# Reading the interface between a nanobody and trout Testis expressed 30

The target is Testis expressed 30 from rainbow trout (Oncorhynchus mykiss), possibly a single domain of the protein. The binder is a 114-residue nanobody.

Target sequence: MTIPFGEKHLVAVLSIPANASDVQTAVILTHGAGGDMNFKHLVSLAHALSSNGLLCLRFTCKCLNLVYRVKAYHAVWEYLKNLEKFTIRNIFLGGKQSKLFYNLN

Starting nanobody: QVQLVESGGGLVQAEGSLRLSCLVSGDIGINSPIGWYRQAPGKQREFVARIFSYAPNEYADSVRGRFTISKDNSKKTLYLQMGSLQPEDTAVYYCRLRSFDDYWGQGTQVTVSS

In silico complex, binder last:
Amino acid sequence: MTIPFGEKHLVAVLSIPANASDVQTAVILTHGAGGDMNFKHLVSLAHALSSNGLLCLRFTCKCLNLVYRVKAYHAVWEYLKNLEKFTIRNIFLGGKQSKLFYNLN
Amino acid sequence: QVQLVESGGGLVQAEGSLRLSCLVSGDIGINSPIGWYRQAPGKQREFVARIFSYAPNEYADSVRGRFTISKDNSKKTLYLQMGSLQPEDTAVYYCRLRSFDDYWGQGTQVTVSS
């Protein structure tokens, strides 16, 4: 899937829990430097989290510039909050670049 | 706490124009996800338009090209410019702000006469 971002887009994948109507929490998973959203451990983490009822979004951001990356995370956060199918109350950022989960609300 | 106050609704003839405003007050600024929805009598509430920080604004197909969403961060105000209005645009229009909680305004009535 794609998420609009400036004049470009971010490539992303959603991992949706089996009981989607109960989803209230999402996690944005980020890859490390030189990687992408299909890194083996990131995919495994997304599947584990979605199996436990969390909506997981992985996306690829190749740019290392901090300001650019912050804007990309904000765009992904807005995408998740605007999903009509879910009532997302909390969104966390996780993955290799983030050693801690942060509530972005 | 957050409050949303819509204004600018009214009665207008077909092909006319209106500009709706939504004033956001409280601790949360206009930077949270915000947009417009509407509900016609006897119908479900439907999406109209939403604004994005780093992407093109999004519109329902039924209003694309006729409605324009915008905001003024300094005034904490969301706008909806509605042009080429038709009777099927008659509805109560709501602004919606999504933060931790989901906030809705009380709505403003738009009535388009034929």

All structures and binding effects here are model predictions, and experiments might show otherwise. Numbering runs sequentially along each chain, without an antibody scheme.

The nanobody starts out lying along a target helix that spans Lys71 to Asn82. Its CDR1 rests on that helix, CDR2 also reaches the target's Pro4, Phe5 and Gly6, and CDR3 follows the loop beyond the helix toward Arg89. Framework residue Tyr37 hydrogen-bonds to target Glu84.

Each variant mutates two nanobody residues in the current lead, the best design so far, so neither mutation alone can be assumed to explain an outcome.

## 1. Y54Q and A55W

In CDR2, Tyr54 packs against target Phe5, Lys71 and His74 and makes a backbone hydrogen bond with Gly6. Ala55 touches target Pro4. With Y54Q and A55W, the binder is predicted to underperform the starting design by far. No reliable pose emerges. Losing a ring while adding a bulky one next door may spoil the fit.

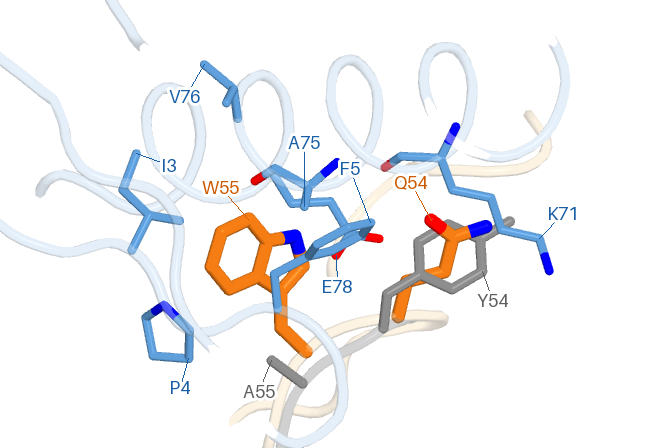
Y54Q and A55W on the earlier pose near target Pro4, Phe5 and Lys71, with old side chains gray, new ones orange and target residues blue. Only one of the repeated predictions is pictured each time, with dashes for its possible hydrogen bonds; a bond that most other predictions lack is treated as absent in the text.

## 2. P33A and F100L

Pro33 in CDR1 rests on target Trp77 and Lys81, and Phe100 in CDR3 on target Arg89. When introduced, P33A and F100L have little effect on predicted binding, and the lead stays.

Ala33 and the binder's Asn31 gain backbone hydrogen bonds to target Glu78 and His74, respectively. Leu100 only grazes the target, while the binder's Arg98 loses its bond to target Phe86 and Asp101 its salt bridge. Gains and losses may cancel.

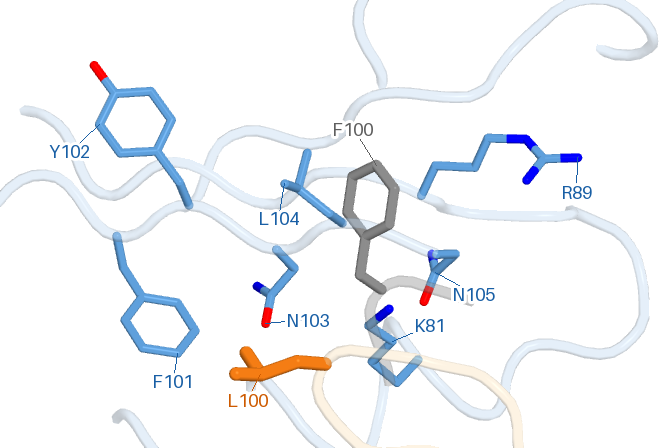
F100L near target Lys81, Arg89 and Asn105.

## 3. R50Y and S53G

Arg50 in CDR2 hydrogen-bonds to target Asn82 and forms a salt bridge with Glu84. Ser53 bonds to target Glu78 through both backbone and side chain. R50Y and S53G, placed in the current lead, shift predicted binding very unfavorably. The pose becomes uncertain, plausibly because a positive charge and a hydroxyl, each facing a glutamate, disappear together.

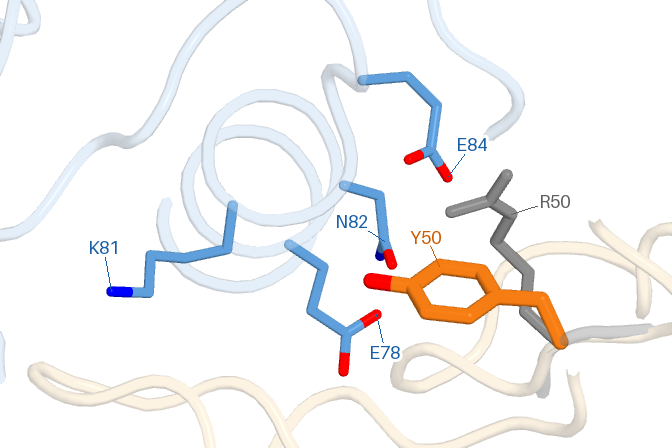
R50Y on the earlier pose, near target Asn82 and Glu84.

## 4. S32N and D101S

Ser32 in CDR1 brushes target Trp77, and Asp101 in CDR3 forms a salt bridge with target Arg89. With S32N and D101S, the binder is predicted to perform like the current lead, which is retained. Asn32 remains peripheral and Ser101 hardly reaches Arg89. The salt bridge seems dispensable, as is common where water competes for the charges.

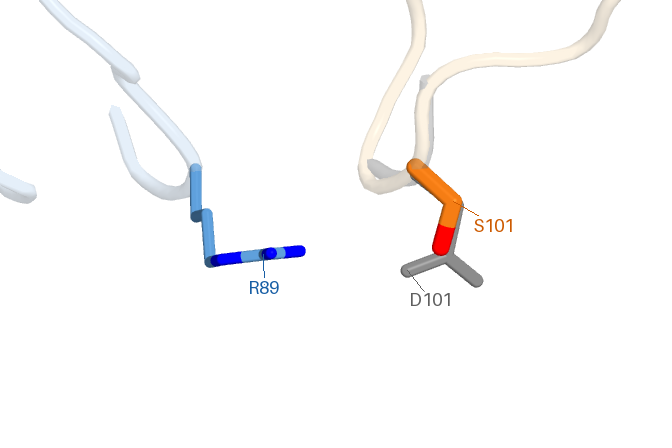
D101S beside target Arg89.

## 5. S32R and R98S

Ser32 sits at the edge of the interface, while Arg98 in CDR3 packs against target Lys81 and hydrogen-bonds to the backbone of Lys81 and Phe86. Introducing S32R and R98S severely impairs predicted binding, and the model cannot place the binder reliably. Serine is probably too short to reach those backbone carbonyls, though the larger residue at 32 may also interfere.

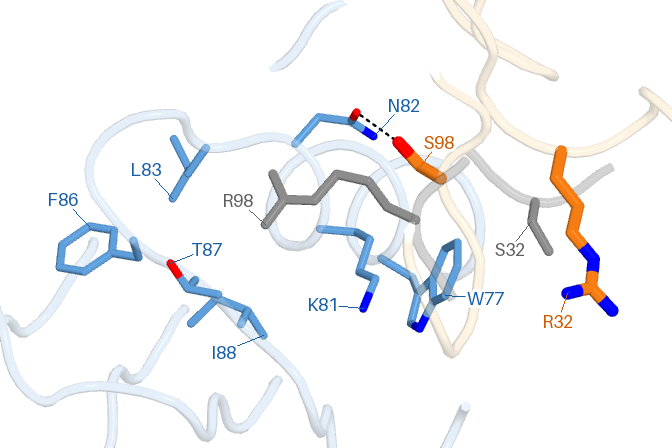
R98S and S32R near target Trp77, Lys81 and Phe86.

## 6. R50L and F100D

Arg50 pairs with target Glu84, and Phe100 leans on target Arg89. R50L and F100D shift predicted binding sharply for the worse, leaving no dependable pose. Aspartate might in principle attract Arg89, but leucine cannot replace the charge or hydrogen bonds of Arg50.

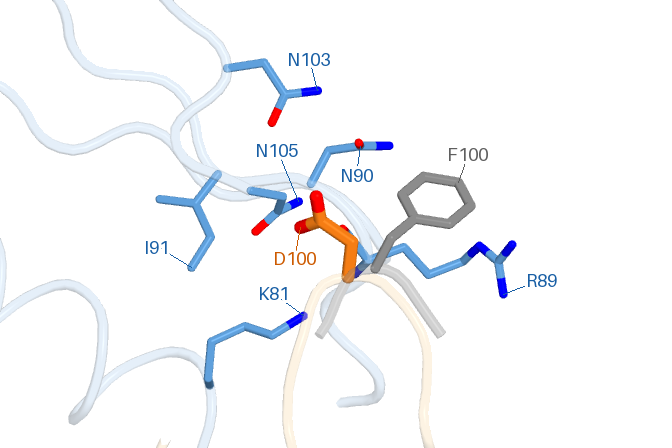
F100D on the earlier pose, near target Lys81 and Arg89.

## 7. R98H and F100Y

Both positions lie in CDR3, with Arg98 holding the target backbone and Phe100 against target Arg89. With R98H and F100Y, the binder is predicted to fall far behind the current lead. Its placement is unresolved. Tyrosine adds only a hydroxyl, so the shorter, mostly neutral histidine is the likelier cause.

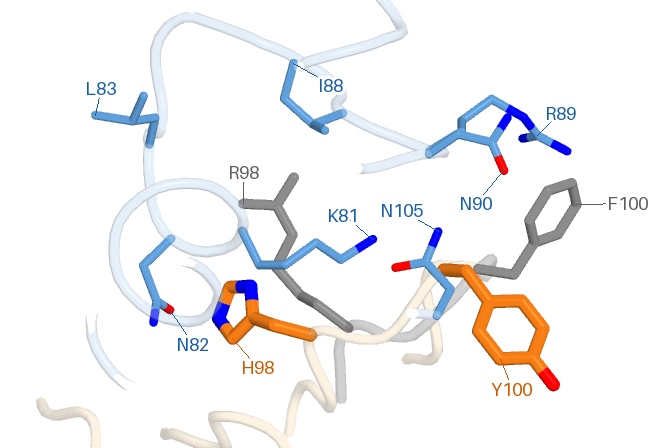
F100Y and R98H on the earlier pose, near target Lys81, Asn82 and Arg89.

## 8. Y54W and R96Y

Tyr54 lies between target Phe5 and the helix, and Arg96 in CDR3 joins Arg50 in pairing with target Glu84. When introduced, Y54W and R96Y greatly weaken predicted binding. Without a trustworthy pose, crowding by tryptophan and loss of the salt bridge both remain possible explanations.

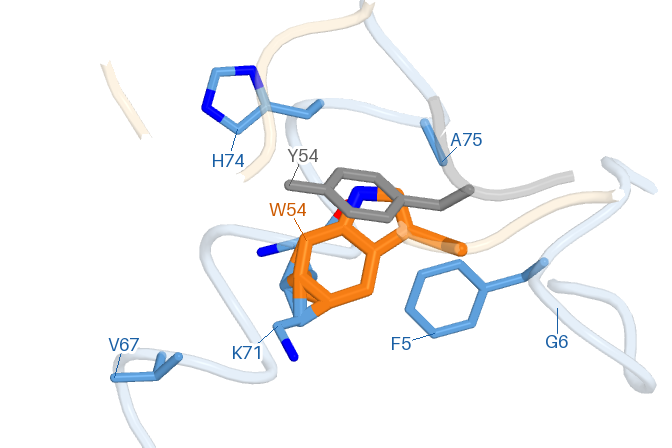
Y54W among target Phe5, Lys71 and His74.

## 9. Y54N and R98K

Tyr54 supplies packing against target Phe5 and His74, and Arg98 supplies bonds to the target backbone. Y54N and R98K, placed in the current lead, move predicted binding far in the unfavorable direction. No convincing pose remains. Asparagine offers less packing surface, and lysine keeps the charge but lacks arginine's broad, flat array of hydrogen-bond donors.

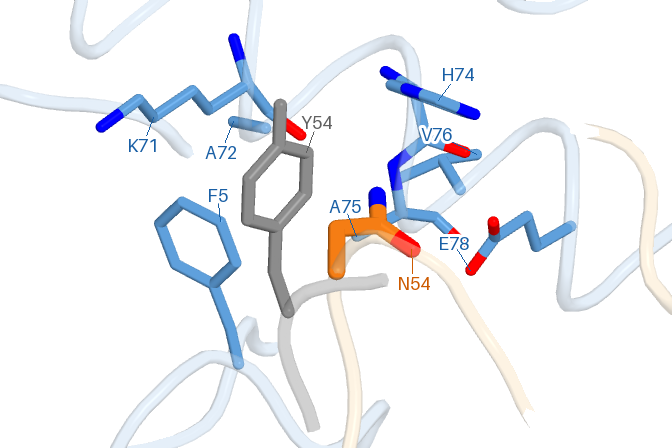
Y54N on the earlier pose, near target Phe5, Lys71 and His74.

## 10. R50K and Y54F

These CDR2 mutations are conservative, affecting Arg50 at target Asn82 and Glu84, and Tyr54 at target Phe5 and the helix. With R50K and Y54F, the binder is predicted to underperform the current lead. The drop is plain though less steep, and the pose is again uncertain. A charge and a ring alone appear insufficient, so arginine's geometry or a polar group at 54 may matter.

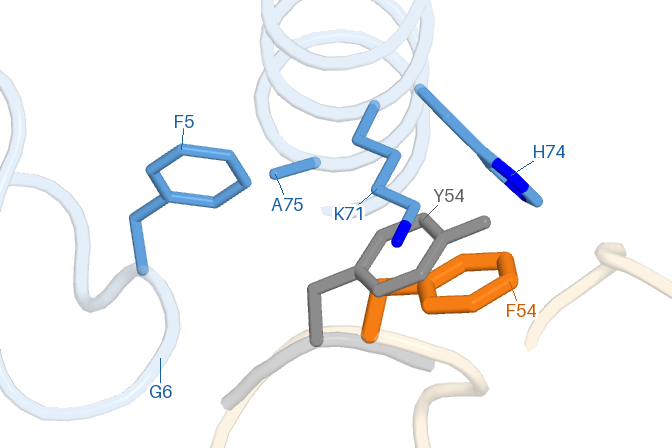
Y54F on the earlier pose, near target Phe5, Lys71 and His74.

## 11. Y54H and F100Q

Tyr54 and Phe100 pack at opposite ends of the site, by target Phe5 and Arg89. When introduced, Y54H and F100Q improve predicted binding, and this variant becomes the current lead.

His54 keeps the tyrosine's contacts, adds packing on target Ala75 and hydrogen-bonds to target His74. Gln100 makes a backbone hydrogen bond with target Arg89 and also bonds to Asn90. A compact polar ring seems to suit position 54, although either mutation could drive the gain.

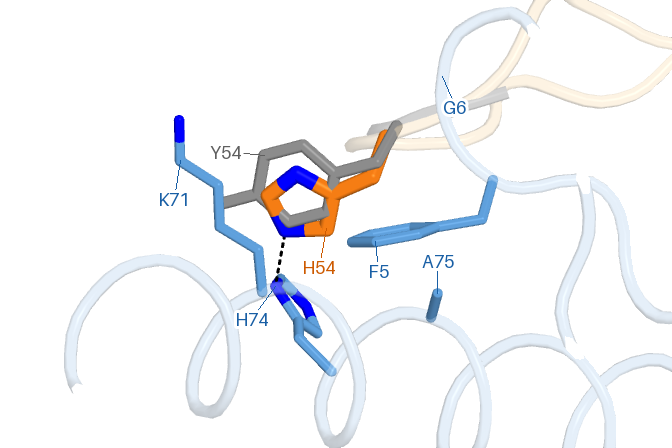
Y54H among target Phe5, Gly6, Lys71, His74 and Ala75.

## 12. A55P and D102E

Ala55 packs against target Pro4, while Asp102 in CDR3 skims target Thr87. A55P and D102E, placed in the new lead, shift predicted binding strongly downward. No pose is well supported. Proline restricts the backbone and might distort the turn carrying His54, but the contacts do not settle this.

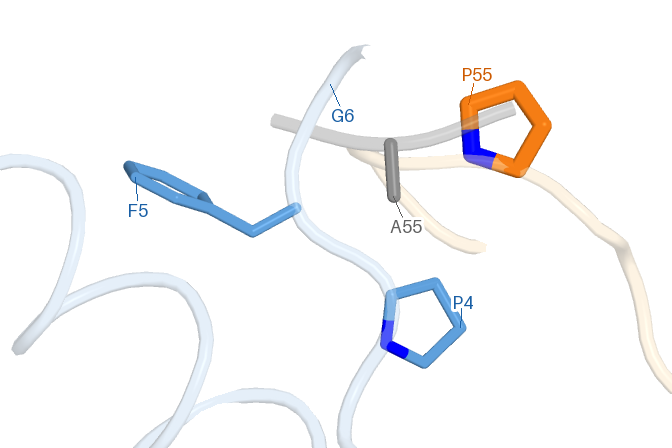
A55P beside target Pro4, Phe5 and Gly6.

## 13. P33L and R98N

Pro33 rests on target Trp77 and Lys81, and in this lead Arg98 packs on Lys81 and bonds to its backbone. With P33L and R98N, the binder is predicted to trail the current lead badly, and it finds no settled position. Asparagine lacks arginine's reach, and leucine may crowd a spot that accepted alanine.

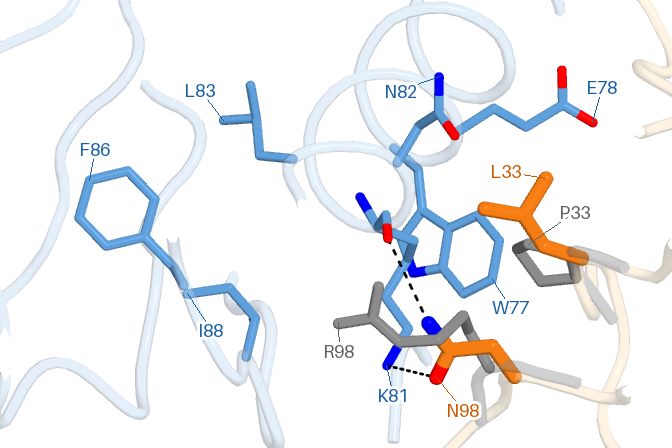
R98N and P33L near target Trp77, Lys81 and Asn82.

## 14. R50H and R98F

Arg50 engages target Asn82 and Glu84, and Arg98 engages target Lys81. Introducing R50H and R98F heavily impairs predicted binding. The model offers no credible pose, probably because neither ring reproduces arginine's long, charged hydrogen-bond donor.

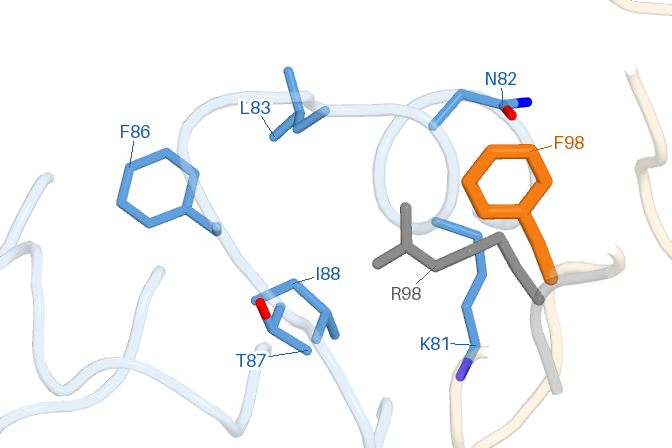
R98F on the earlier pose, near target Lys81, Asn82 and Phe86.

## 15. R98E and S99I

Arg98 and its CDR3 neighbor Ser99 both hydrogen-bond to target Lys81, the serine through its backbone. R98E and S99I shift predicted binding very unfavorably, with no reliable pose. Carbonyls at the end of a helix favor positive donors and would likely repel glutamate. Branched isoleucine may also strain the loop.

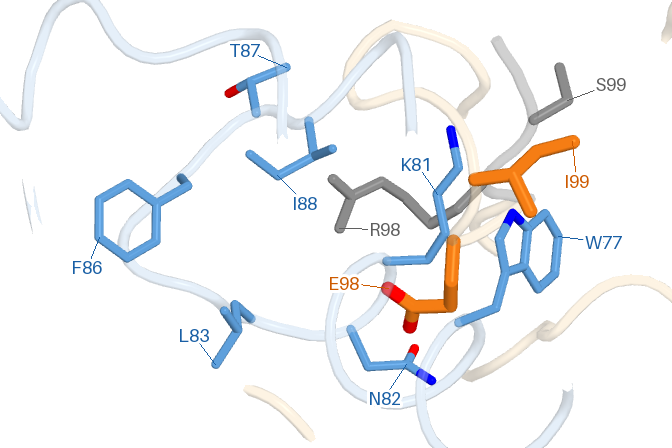
R98E and S99I on the earlier pose, near target Trp77, Lys81 and Phe86.

## 16. R96M and S99N

Arg96 pairs with target Glu84, and the Ser99 backbone bonds to target Lys81. With R96M and S99N, the binder is predicted to underperform the current lead by a wide margin. The pose is unresolved. Methionine is long but uncharged, so the missing salt bridge is a plausible cause, with asparagine's share unknown.

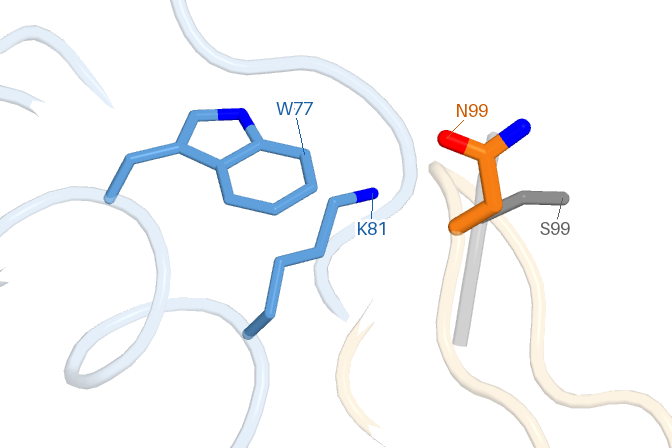
S99N on the earlier pose, near target Trp77 and Lys81.

## 17. F52V and S53T

In CDR2, Phe52 only brushes target Glu78 and Asn82, while Ser53 hydrogen-bonds to Glu78. When introduced, F52V and S53T improve predicted binding, and both are carried forward.

Thr53 keeps the bonds to Glu78 and adds packing on target His74. Val52 makes little contact, and the binder's Arg50 loses a hydrogen bond to target Asn82. Threonine may help by adding a methyl group while preserving the hydroxyl, though removing the bulky phenylalanine could also contribute.

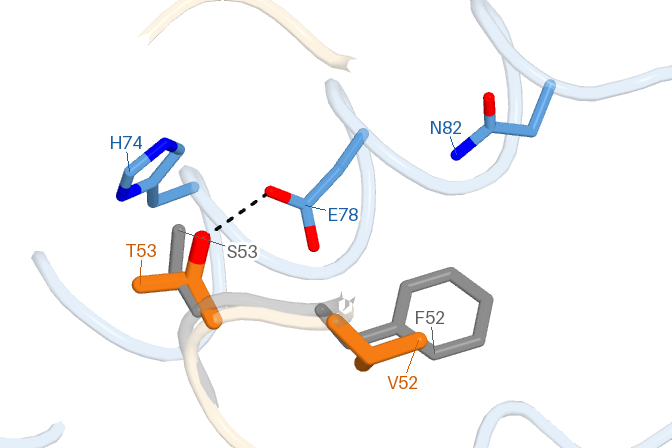
S53T and F52V near target His74, Glu78 and Asn82.

## 18. V52L and D101S

Val52 scarcely touches target Glu78, and Asp101 forms its salt bridge with target Arg89. V52L and D101S, placed in the current lead, shift predicted binding favorably, and both are kept.

Leu52 reaches target Pro4, and the binder's Ala55 gains packing on target Phe5. Ser101 gives up the salt bridge, and Gln100 loses its bond to target Asn90. Because D101S made little difference alongside S32N, leucine's added nonpolar contact is the likelier source of the gain.

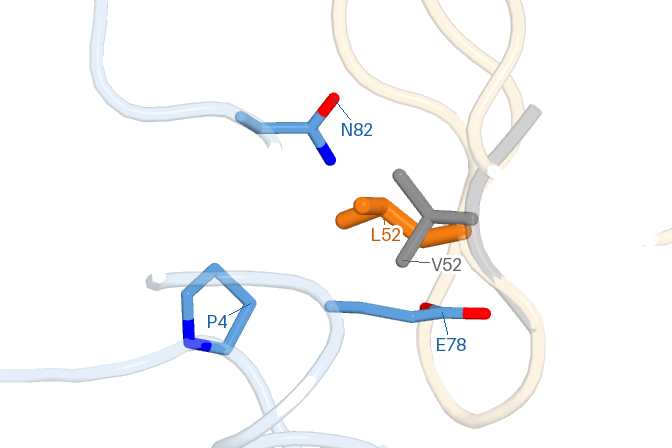
V52L near target Pro4, Glu78 and Asn82.

## What this target wants from a binder

The best design is variant 18, predicted to bind far better than the start and with a confidently modelled interface. It carries F52L, S53T, Y54H, F100Q and D101S.

Final nanobody: QVQLVESGGGLVQAEGSLRLSCLVSGDIGINSPIGWYRQAPGKQREFVARILTHAPNEYADSVRGRFTISKDNSKKTLYLQMGSLQPEDTAVYYCRLRSQSDYWGQGTQVTVSS

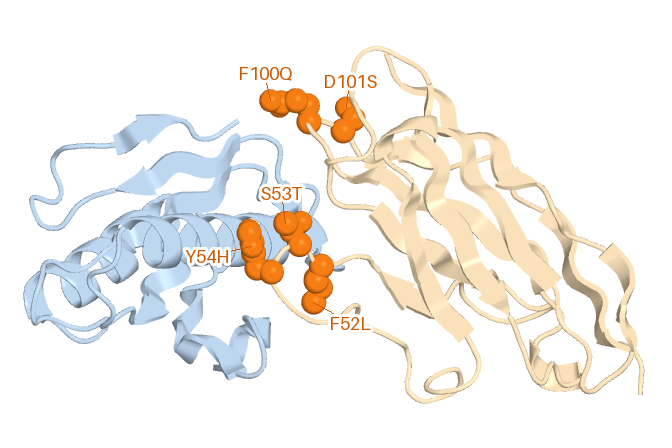
The final complex, with the target pale blue, the binder pale orange and side chains that differ from the start as orange spheres.

The predictions favor arginine at binder positions 50, 96 and 98. Arg50 and Arg96, supported by Tyr37, meet target Glu84, while Arg98 ends up bonding to the backbone of target Lys81, Asn82, Leu83 and Phe86. Every variant replacing one of these arginines fares worse, even with lysine, although each also carries a second mutation.

In CDR2, the predictions favor a close fit from modest side chains: leucine at 52 against target Pro4, threonine at 53 for Glu78 and His74, histidine at 54 between Phe5 and the helix, and alanine at 55. Proline at 33 and serine at 99 keep the binder against target Lys81. The edge near target Arg89 looks more forgiving, accepting glutamine at 100 and needing no negative charge at 101.

The predictions argue against replacing the arginines and, more tentatively, against losing the hydroxyl at 53, putting tryptophan or proline at 55, or adding bulk at 33 or 99.